Editing a nanobody against thioredoxin domain-containing protein 17

The starting nanobody sits across a strand and a neighbouring helix of its target, thioredoxin domain-containing protein 17. All structures and binding outcomes here are computed, not measured.

Target: MVIEHNVKGYDEFKTLVGELEQSEKPIFVLFSGGKDENGESWCPYCVTAEPVVHDALSKAPENAHFIHVDVGERSYWKDVNNPFRKDPKTHLVWVPTLLRWNTQKRVDSDRCSKKDLVEMVFEDDE

Starting binder: QVQLVESGGGLVQPRGSLRLSCAASGFTSRPVYASWYRQAPGKEREMVSTINSYGGTPNYSDSVKGRFTISRDNAKNTVYLHMNSLKPEDTAVYYCNALVGGKDPWGQGTQVTVSS

Predicted starting complex, target first:
């Protein structure tokens, strides 16, 4: 069973993940496009990926952290200087992106809707 | 020393309501998150709900969605679990867990009993 968190924007994400790092538990992060004023996501791949990723949480280690990050509006995401793209630890190119924090394990784009690829991110290498 | 104290448990009739409280003391920073767990006799402890201090919507286990609501009062450093439409299956000891100052303390638990 994972501990699920929801945050919006880079500052909330940075603060939360920095606090969670003090724990020894694994941290998984899904970066997803935000919703517009009508509540509709601007990111079609994110809409498809979110249920696949959530269903795969059963493969994560016991008591791991899972952070759903709303990266904000489409215009903010498209800015190549936004901090999600610039941060050395995220270096995002696409949303959705699913990664294991502080490791090289990640999948992005339409691959976040491929069950077996998503499960490999959650599974321990041992 | 960070301490978590649960309260508000008791005996309640089916379809009744109860509010649990988890008060935190002895810390210098706000909890990063707080979770409610429960453990029925002879069963494993299971997560009920989680709320973090940084935004987003709370999370709920499927067995309690639509019936339970987690909330927090930052001024009182207290997290609540509002339990509605209670069932005998909800009978358990309810525990609060949080991440505060790099530590993951647990409360001692509060008994909830839903009688027939």
């Amino acid at each position: 069973m994972v501990i699920e968190h929801n945050v919006k924007g880079y500052d909330e994400f940075k603060t939360l993940v920095g606090e969670l790092e003090q724990s020894e538990k694994p941290i998984f992060v899904l970066f997803s496009g935000g919703k517009d004023e009508n509540g509709e996501s601007w990111c079609p791949y994110c809409v498809t990926a979110e249920p696949v990723v959530h269903d795969a949480l059963s493969k994560a280690p016991e008591n791991a952290h899972f952070i759903h990050v709303d990266v904000g509006e489409r215009s903010y995401w498209k800015d190549v200087n936004n901090p999600f793209r610039k941060d050395p630890k995220t270096h995002l190119v696409w949303v959705p992106t699913l990664l294991r924090w502080n490791t090289q394990k990640r999948v992005d784009s339409d691959r976040c809707s491929k069950k077996d690829l998503v499960e490999m991110v959650f599974e321990d290498d041992e | 020393q960070v301490q978590l104290v649960e309260s508000g448990g008791g005996l309640v009739q089916p379809r009744g309501s109860l509010r649990l409280s988890c008060a935190a003391s002895g810390f210098t920073s706000r909890p990063v998150y707080a979770s409610w767990y429960r453990q029925a006799p002879g069963k494993e402890r299971e997560m009920v709900s989680t709320i973090n201090s940084y935004g987003g919507t709370p999370n709920y286990s499927d067995s309690v969605k639509g019936r339970f609501t987690i909330s927090r009062d930052n001024a009182k450093n207290t997290v609540y679990l509002h339990m509605n439409s209670l069932k005998p299956e909800d009978t358990a000891v309810y525990y609060c867990n949080a991440l505060v100052g790099g530590k993951d303390p647990w409360g001692q638990g509060t008994q909830v009993t839903v009688s027939s």

Numbering is sequential, not by antibody convention. Binder N52, T57 and N59 hydrogen-bond to the strand, while V32, Y54 and L99 meet the helix, and Y33 touches both. Edited residues are always the binder's, and their partners the target's.

What follows from S29K, N52S, Y54F and L99M, where S29 has no steady partner, N52 bonds to target N6's backbone, Y54 touches T15 and L16, and L99 touches L20? Predicted affinity rises sharply, making this the running best. In a shifted pose, S52 hydrogen-bonds to target H5, while F54 meets V7, E12 and L16 and pairs backbones with N6. M99 adds target S23, and K29 grazes E19. A better fit between strand and helix may explain the shared gain.

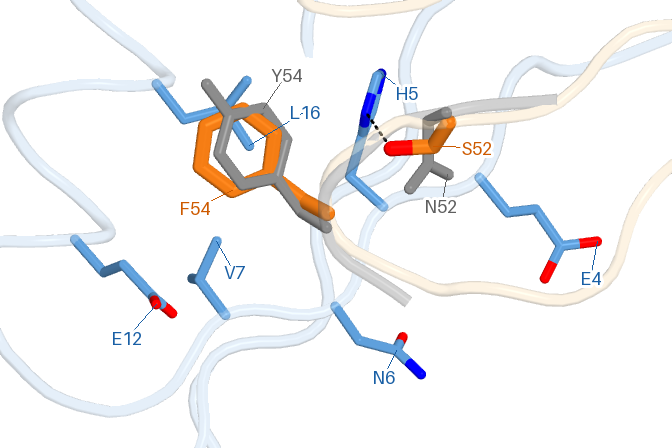
Y54F and N52S near target H5, N6, V7 and L16, with the old binder overlaid on the new pose (old side chains gray, new orange, target blue). Throughout, dashed lines are the polar contacts of just the one model drawn; some don't hold up in repeat predictions, and the text doesn't count them.

How do Y33L and G55S fare, given that Y33 covers target I3, H5 and H65 while G55 skims the strand? The mutant ranks about the same and is not kept. L33 retains only I3, while S55 bonds to N6's backbone, perhaps compensating.

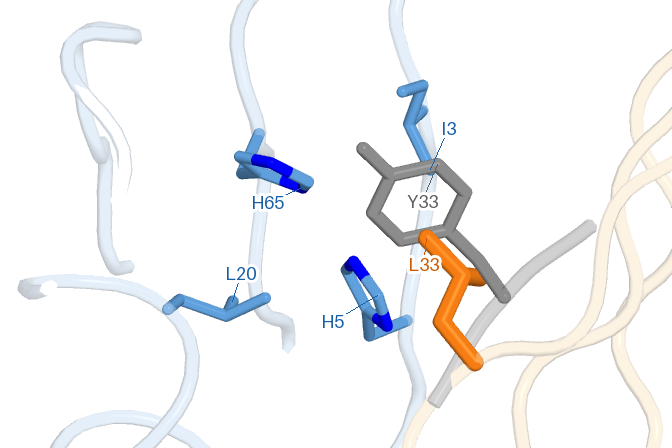
Y33L beside target I3, H5, L20 and H65.

What about K29S, V32T, Y33L and M99L, where K29 and V32 neighbour target E19, Y33 covers I3, H5 and H65, and M99 meets L20 and S23? Predicted affinity falls steeply. No reliable pose emerges, so contacts cannot explain why.

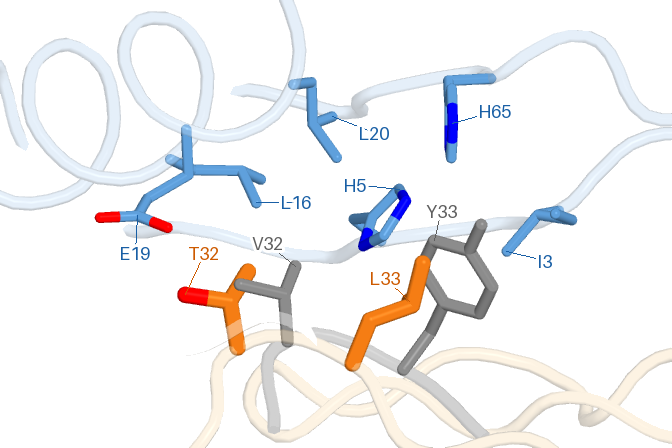
Y33L and V32T near target I3, H5 and E19.

T50 rests on target I3, S52 bonds to H5, G55 skims the strand and G101 the helix, so what do T50R, S52V, G55P and G101R do? This mutant ranks far worse. R50 still touches I3, but the other three make only glancing contact. Losing the bond to H5 may contribute.

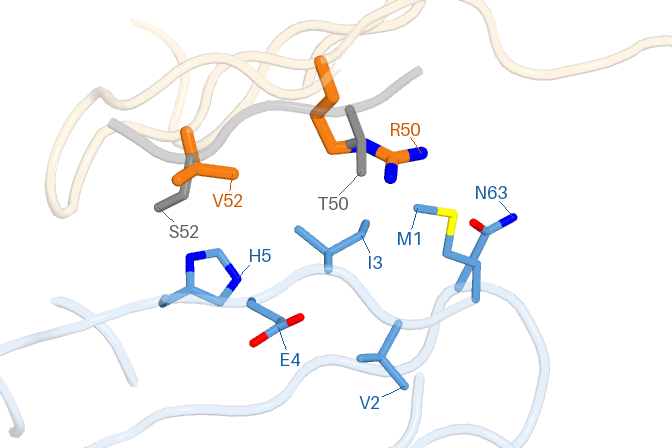
T50R and S52V near target I3, E4 and H5.

What happens when G55F and G101K replace those two lightly touching glycines? A much weaker binder is expected. F55 only brushes target N6 and E12, and K101 brushes Q22, suggesting added bulk with little return.

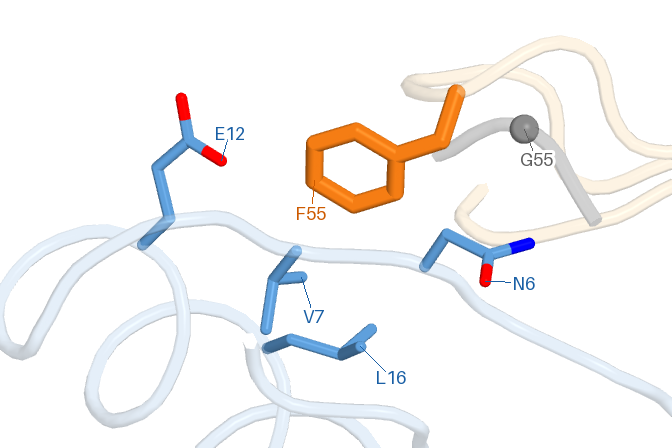
G55F near target N6, V7 and E12.

Does P58T matter, when P58 has no lasting target contact? It is predicted to be advantageous and is carried forward. T58 has no partner either, but binder T57 now touches target E4 and bonds to N6, and M47 reaches I3. Removing the rigid proline may let the loop settle against the strand.

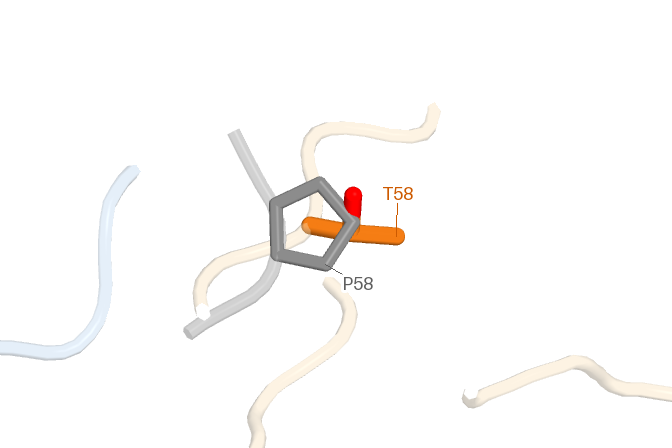
P58T, with no target residue close enough to draw.

What comes of S35T and F54L, where S35 grazes target I3 and F54 lies against V7 and L16? The pair ranks far worse, with no dependable pose. Leucine may fill the ring's space poorly, though neither edit is isolated.

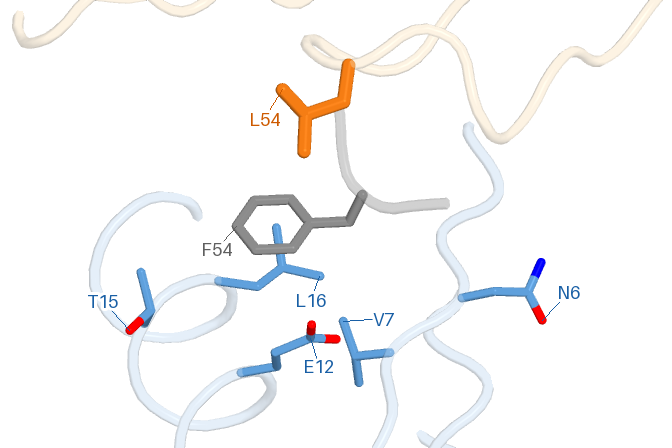
F54L overlaid on the earlier pose, near target V7 and L16.

With S52 bonded to target H5 and G55 skimming N6, how do S52T and G55L compare? Predicted affinity falls. L55 leans on N6, and T52 touches H5 without the hydrogen bond. Threonine's extra methyl may misalign its hydroxyl.

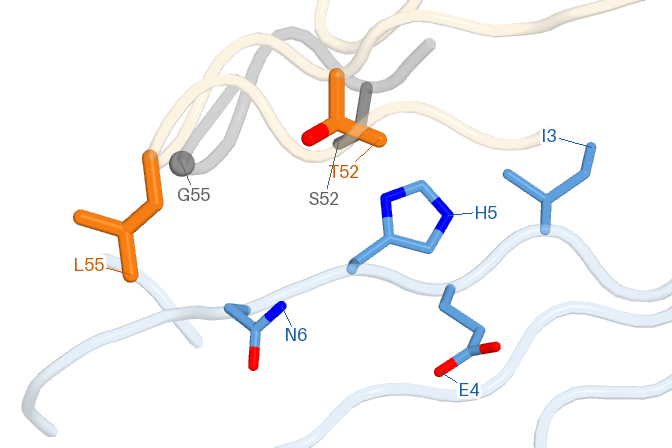
S52T and G55L beside target H5 and N6.

What do R30P and V100A do at two positions without steady target contact? The mutant ranks better and becomes the running best. P30 stays clear, A100 grazes target E19, and binder F54 picks up E12. These small changes explain little, though loop shape may matter.

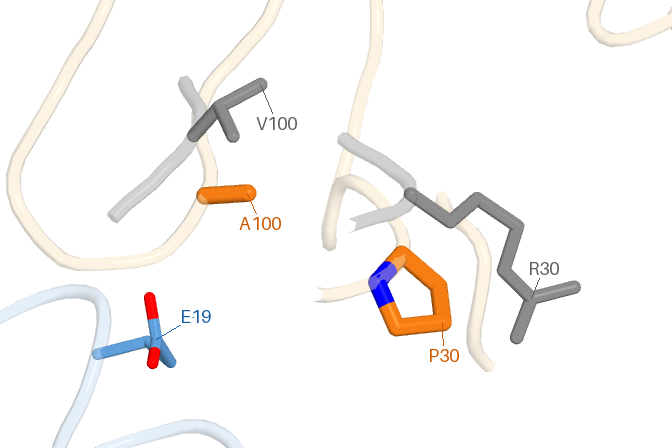
V100A and R30P with target E19.

How about G55Y and N59S, where G55 skims target N6, and N59 touches M1 and bonds to V2's backbone and E4? A stronger binder is expected, and both edits are kept. Y55 lies against target K8 and E12 and hydrogen-bonds to E12, while S59 retains a bond to E4. Tyrosine's hydroxyl may supply what phenylalanine lacked here, although the accompanying edits differ.

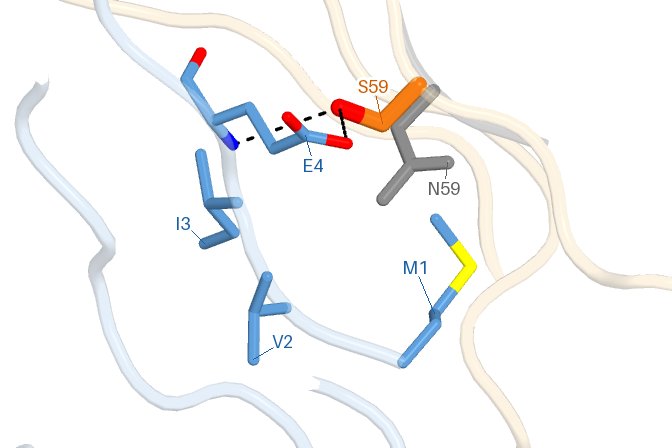
N59S beside target M1, V2 and E4.

T50 rests on target I3, so what does T50I alone do? It is predicted to be severely damaging, and the pose becomes uncertain. Despite its hydrophobic neighbour, this position seems to need threonine's small size or its hydroxyl.

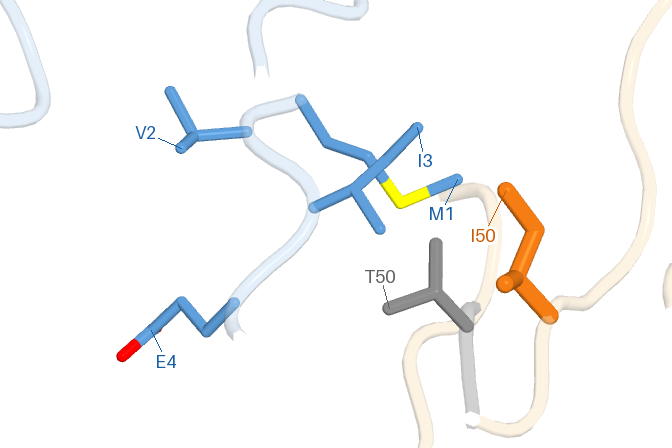
T50I near target V2, I3 and E4.

What results from V32I, Y55G, S59N and A100I, where V32 and A100 neighbour target E19, Y55 holds K8 and E12, and S59 bonds to E4? Predicted affinity drops sharply. G55 and N59 bond to the strand, but the tyrosine's contacts vanish, and binder K29 and G101 lose their links to target E19. Either loss could contribute.

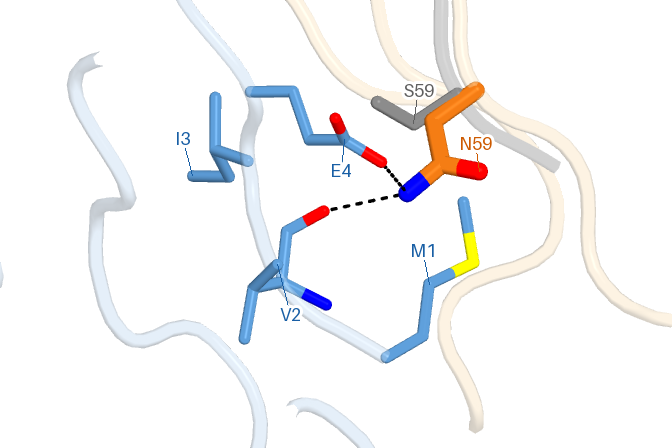
S59N beside target M1, V2 and E4.

K29 forms a salt bridge with target E19 and S52 bonds to H5, so how do K29N and S52T fare? A weaker binder is expected. Both links disappear, although T52 still touches H5. The missing hydrogen bond, common to both S52T mutants, is a plausible cause.

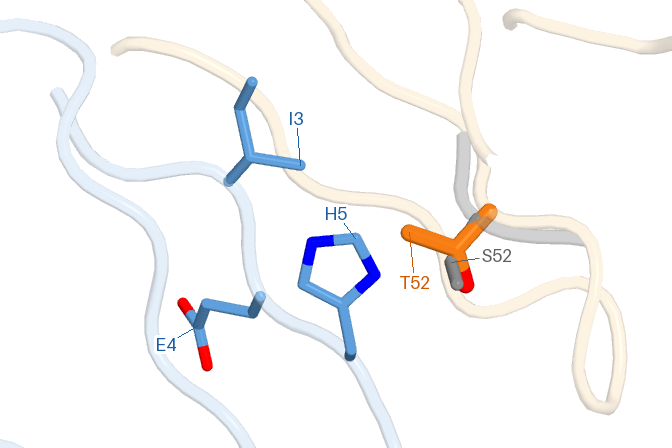
S52T beside target I3, E4 and H5.

What of S52K, T57V, G101A and G102Y, where S52, T57 and G101 bond to target H5, N6 and E19 respectively, and G102 skims the helix? The mutant ranks far worse and cannot be placed reliably. Removing two hydroxyls that face the strand may be part of the reason.

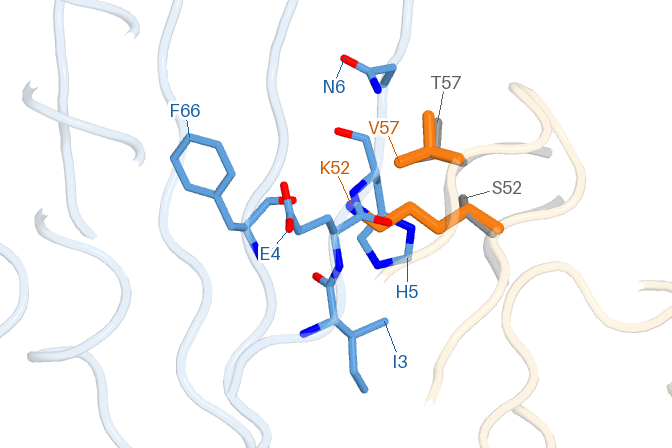
S52K and T57V overlaid on the earlier pose, near target E4, H5 and N6.

F54 nestles among target V7, E12, T15 and L16 while T57 engages E4 and N6, so what follows from F54E and T57Y? Predicted affinity falls a long way. Y57 touches only E4, E54 has no steady partner, and binder Y55 loses its K8 contact and E12 bond. A carboxylate probably suits this greasy patch beside acidic E12 poorly.

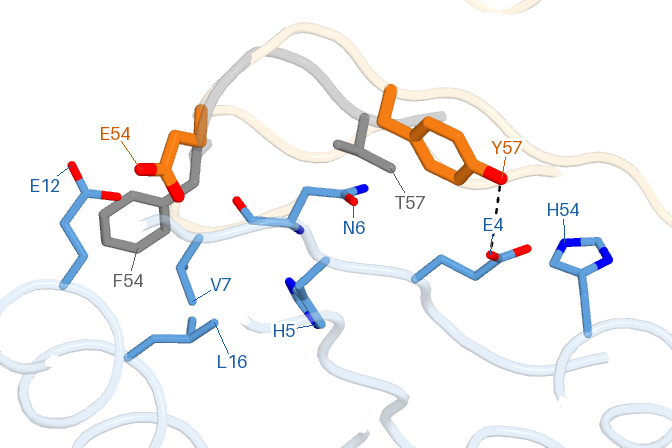
F54E and T57Y near target E4, N6, V7 and E12.

How do T50I, F54L, S59F and G101N fare, where T50 touches target I3, F54 fills that patch, and S59 and G101 bond to E4 and E19? They are predicted to be highly damaging. The binder moves to another surface, around target W42, P44 and P51, suggesting that the original fit is disrupted.

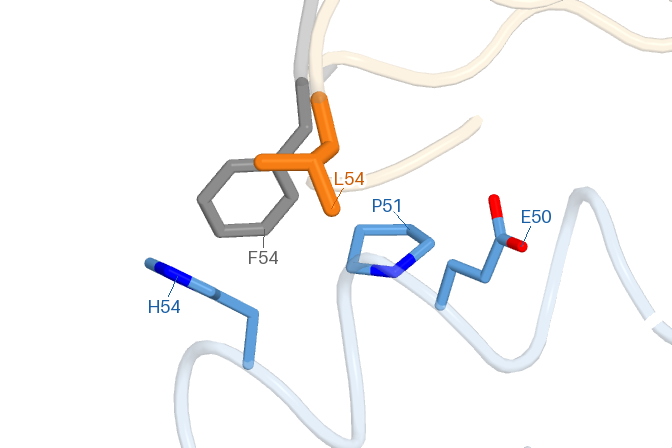
F54L near target E50, P51 and H54, with the old binder overlaid on the new pose.

G101 bonds through its backbone to target E19, so what does G101S change? It is predicted to be tolerated, leaving the running best unchanged. The bond survives, presumably because it needs no side chain.

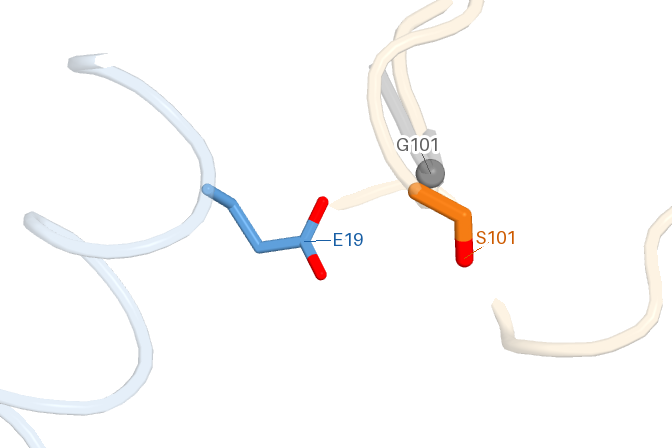
G101S beside target E19.

What does K29S do, given K29's salt bridge to target E19? Predicted affinity holds roughly level, and the edit is not kept. S29 has no steady partner, so the bridge appears dispensable. That points toward S52T as the costlier edit in its pairing with K29N.

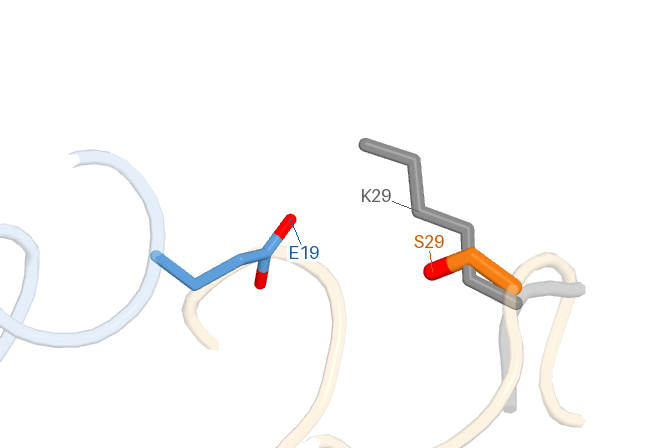
K29S with target E19.

The overall best carries S29K, R30P, N52S, Y54F, G55Y, P58T, N59S, L99M and V100A. It ranks far better than the start, with a confidently predicted interface.

Its sequence: QVQLVESGGGLVQPRGSLRLSCAASGFTKPPVYASWYRQAPGKEREMVSTISSFYGTTSYSDSVKGRFTISRDNAKNTVYLHMNSLKPEDTAVYYCNAMAGGKDPWGQGTQVTVSS

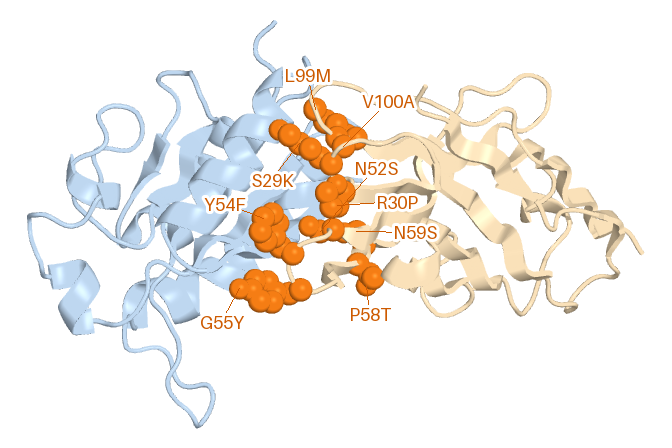
The whole complex, with the target pale blue, the binder pale orange and side chains that differ from the start as orange spheres.

Along the target's strand, the predictions favor small hydroxyl-bearing binder residues: T50 against I3, with S52, T57 and S59 bonding to H5, N6 and E4. Threonine is preferred to proline at binder position 58. Toward the helix, they favor aromatic F54 on target V7 and L16, and Y55 reaching K8 and E12. Binder Y33 and M99 cover target L20, and G101's backbone holds E19, while the K29 salt bridge looks optional. The predictions argue against isoleucine at binder position 50 and, less certainly because those edits come in groups, against anything larger than serine at 52 and against leucine or glutamate at 54.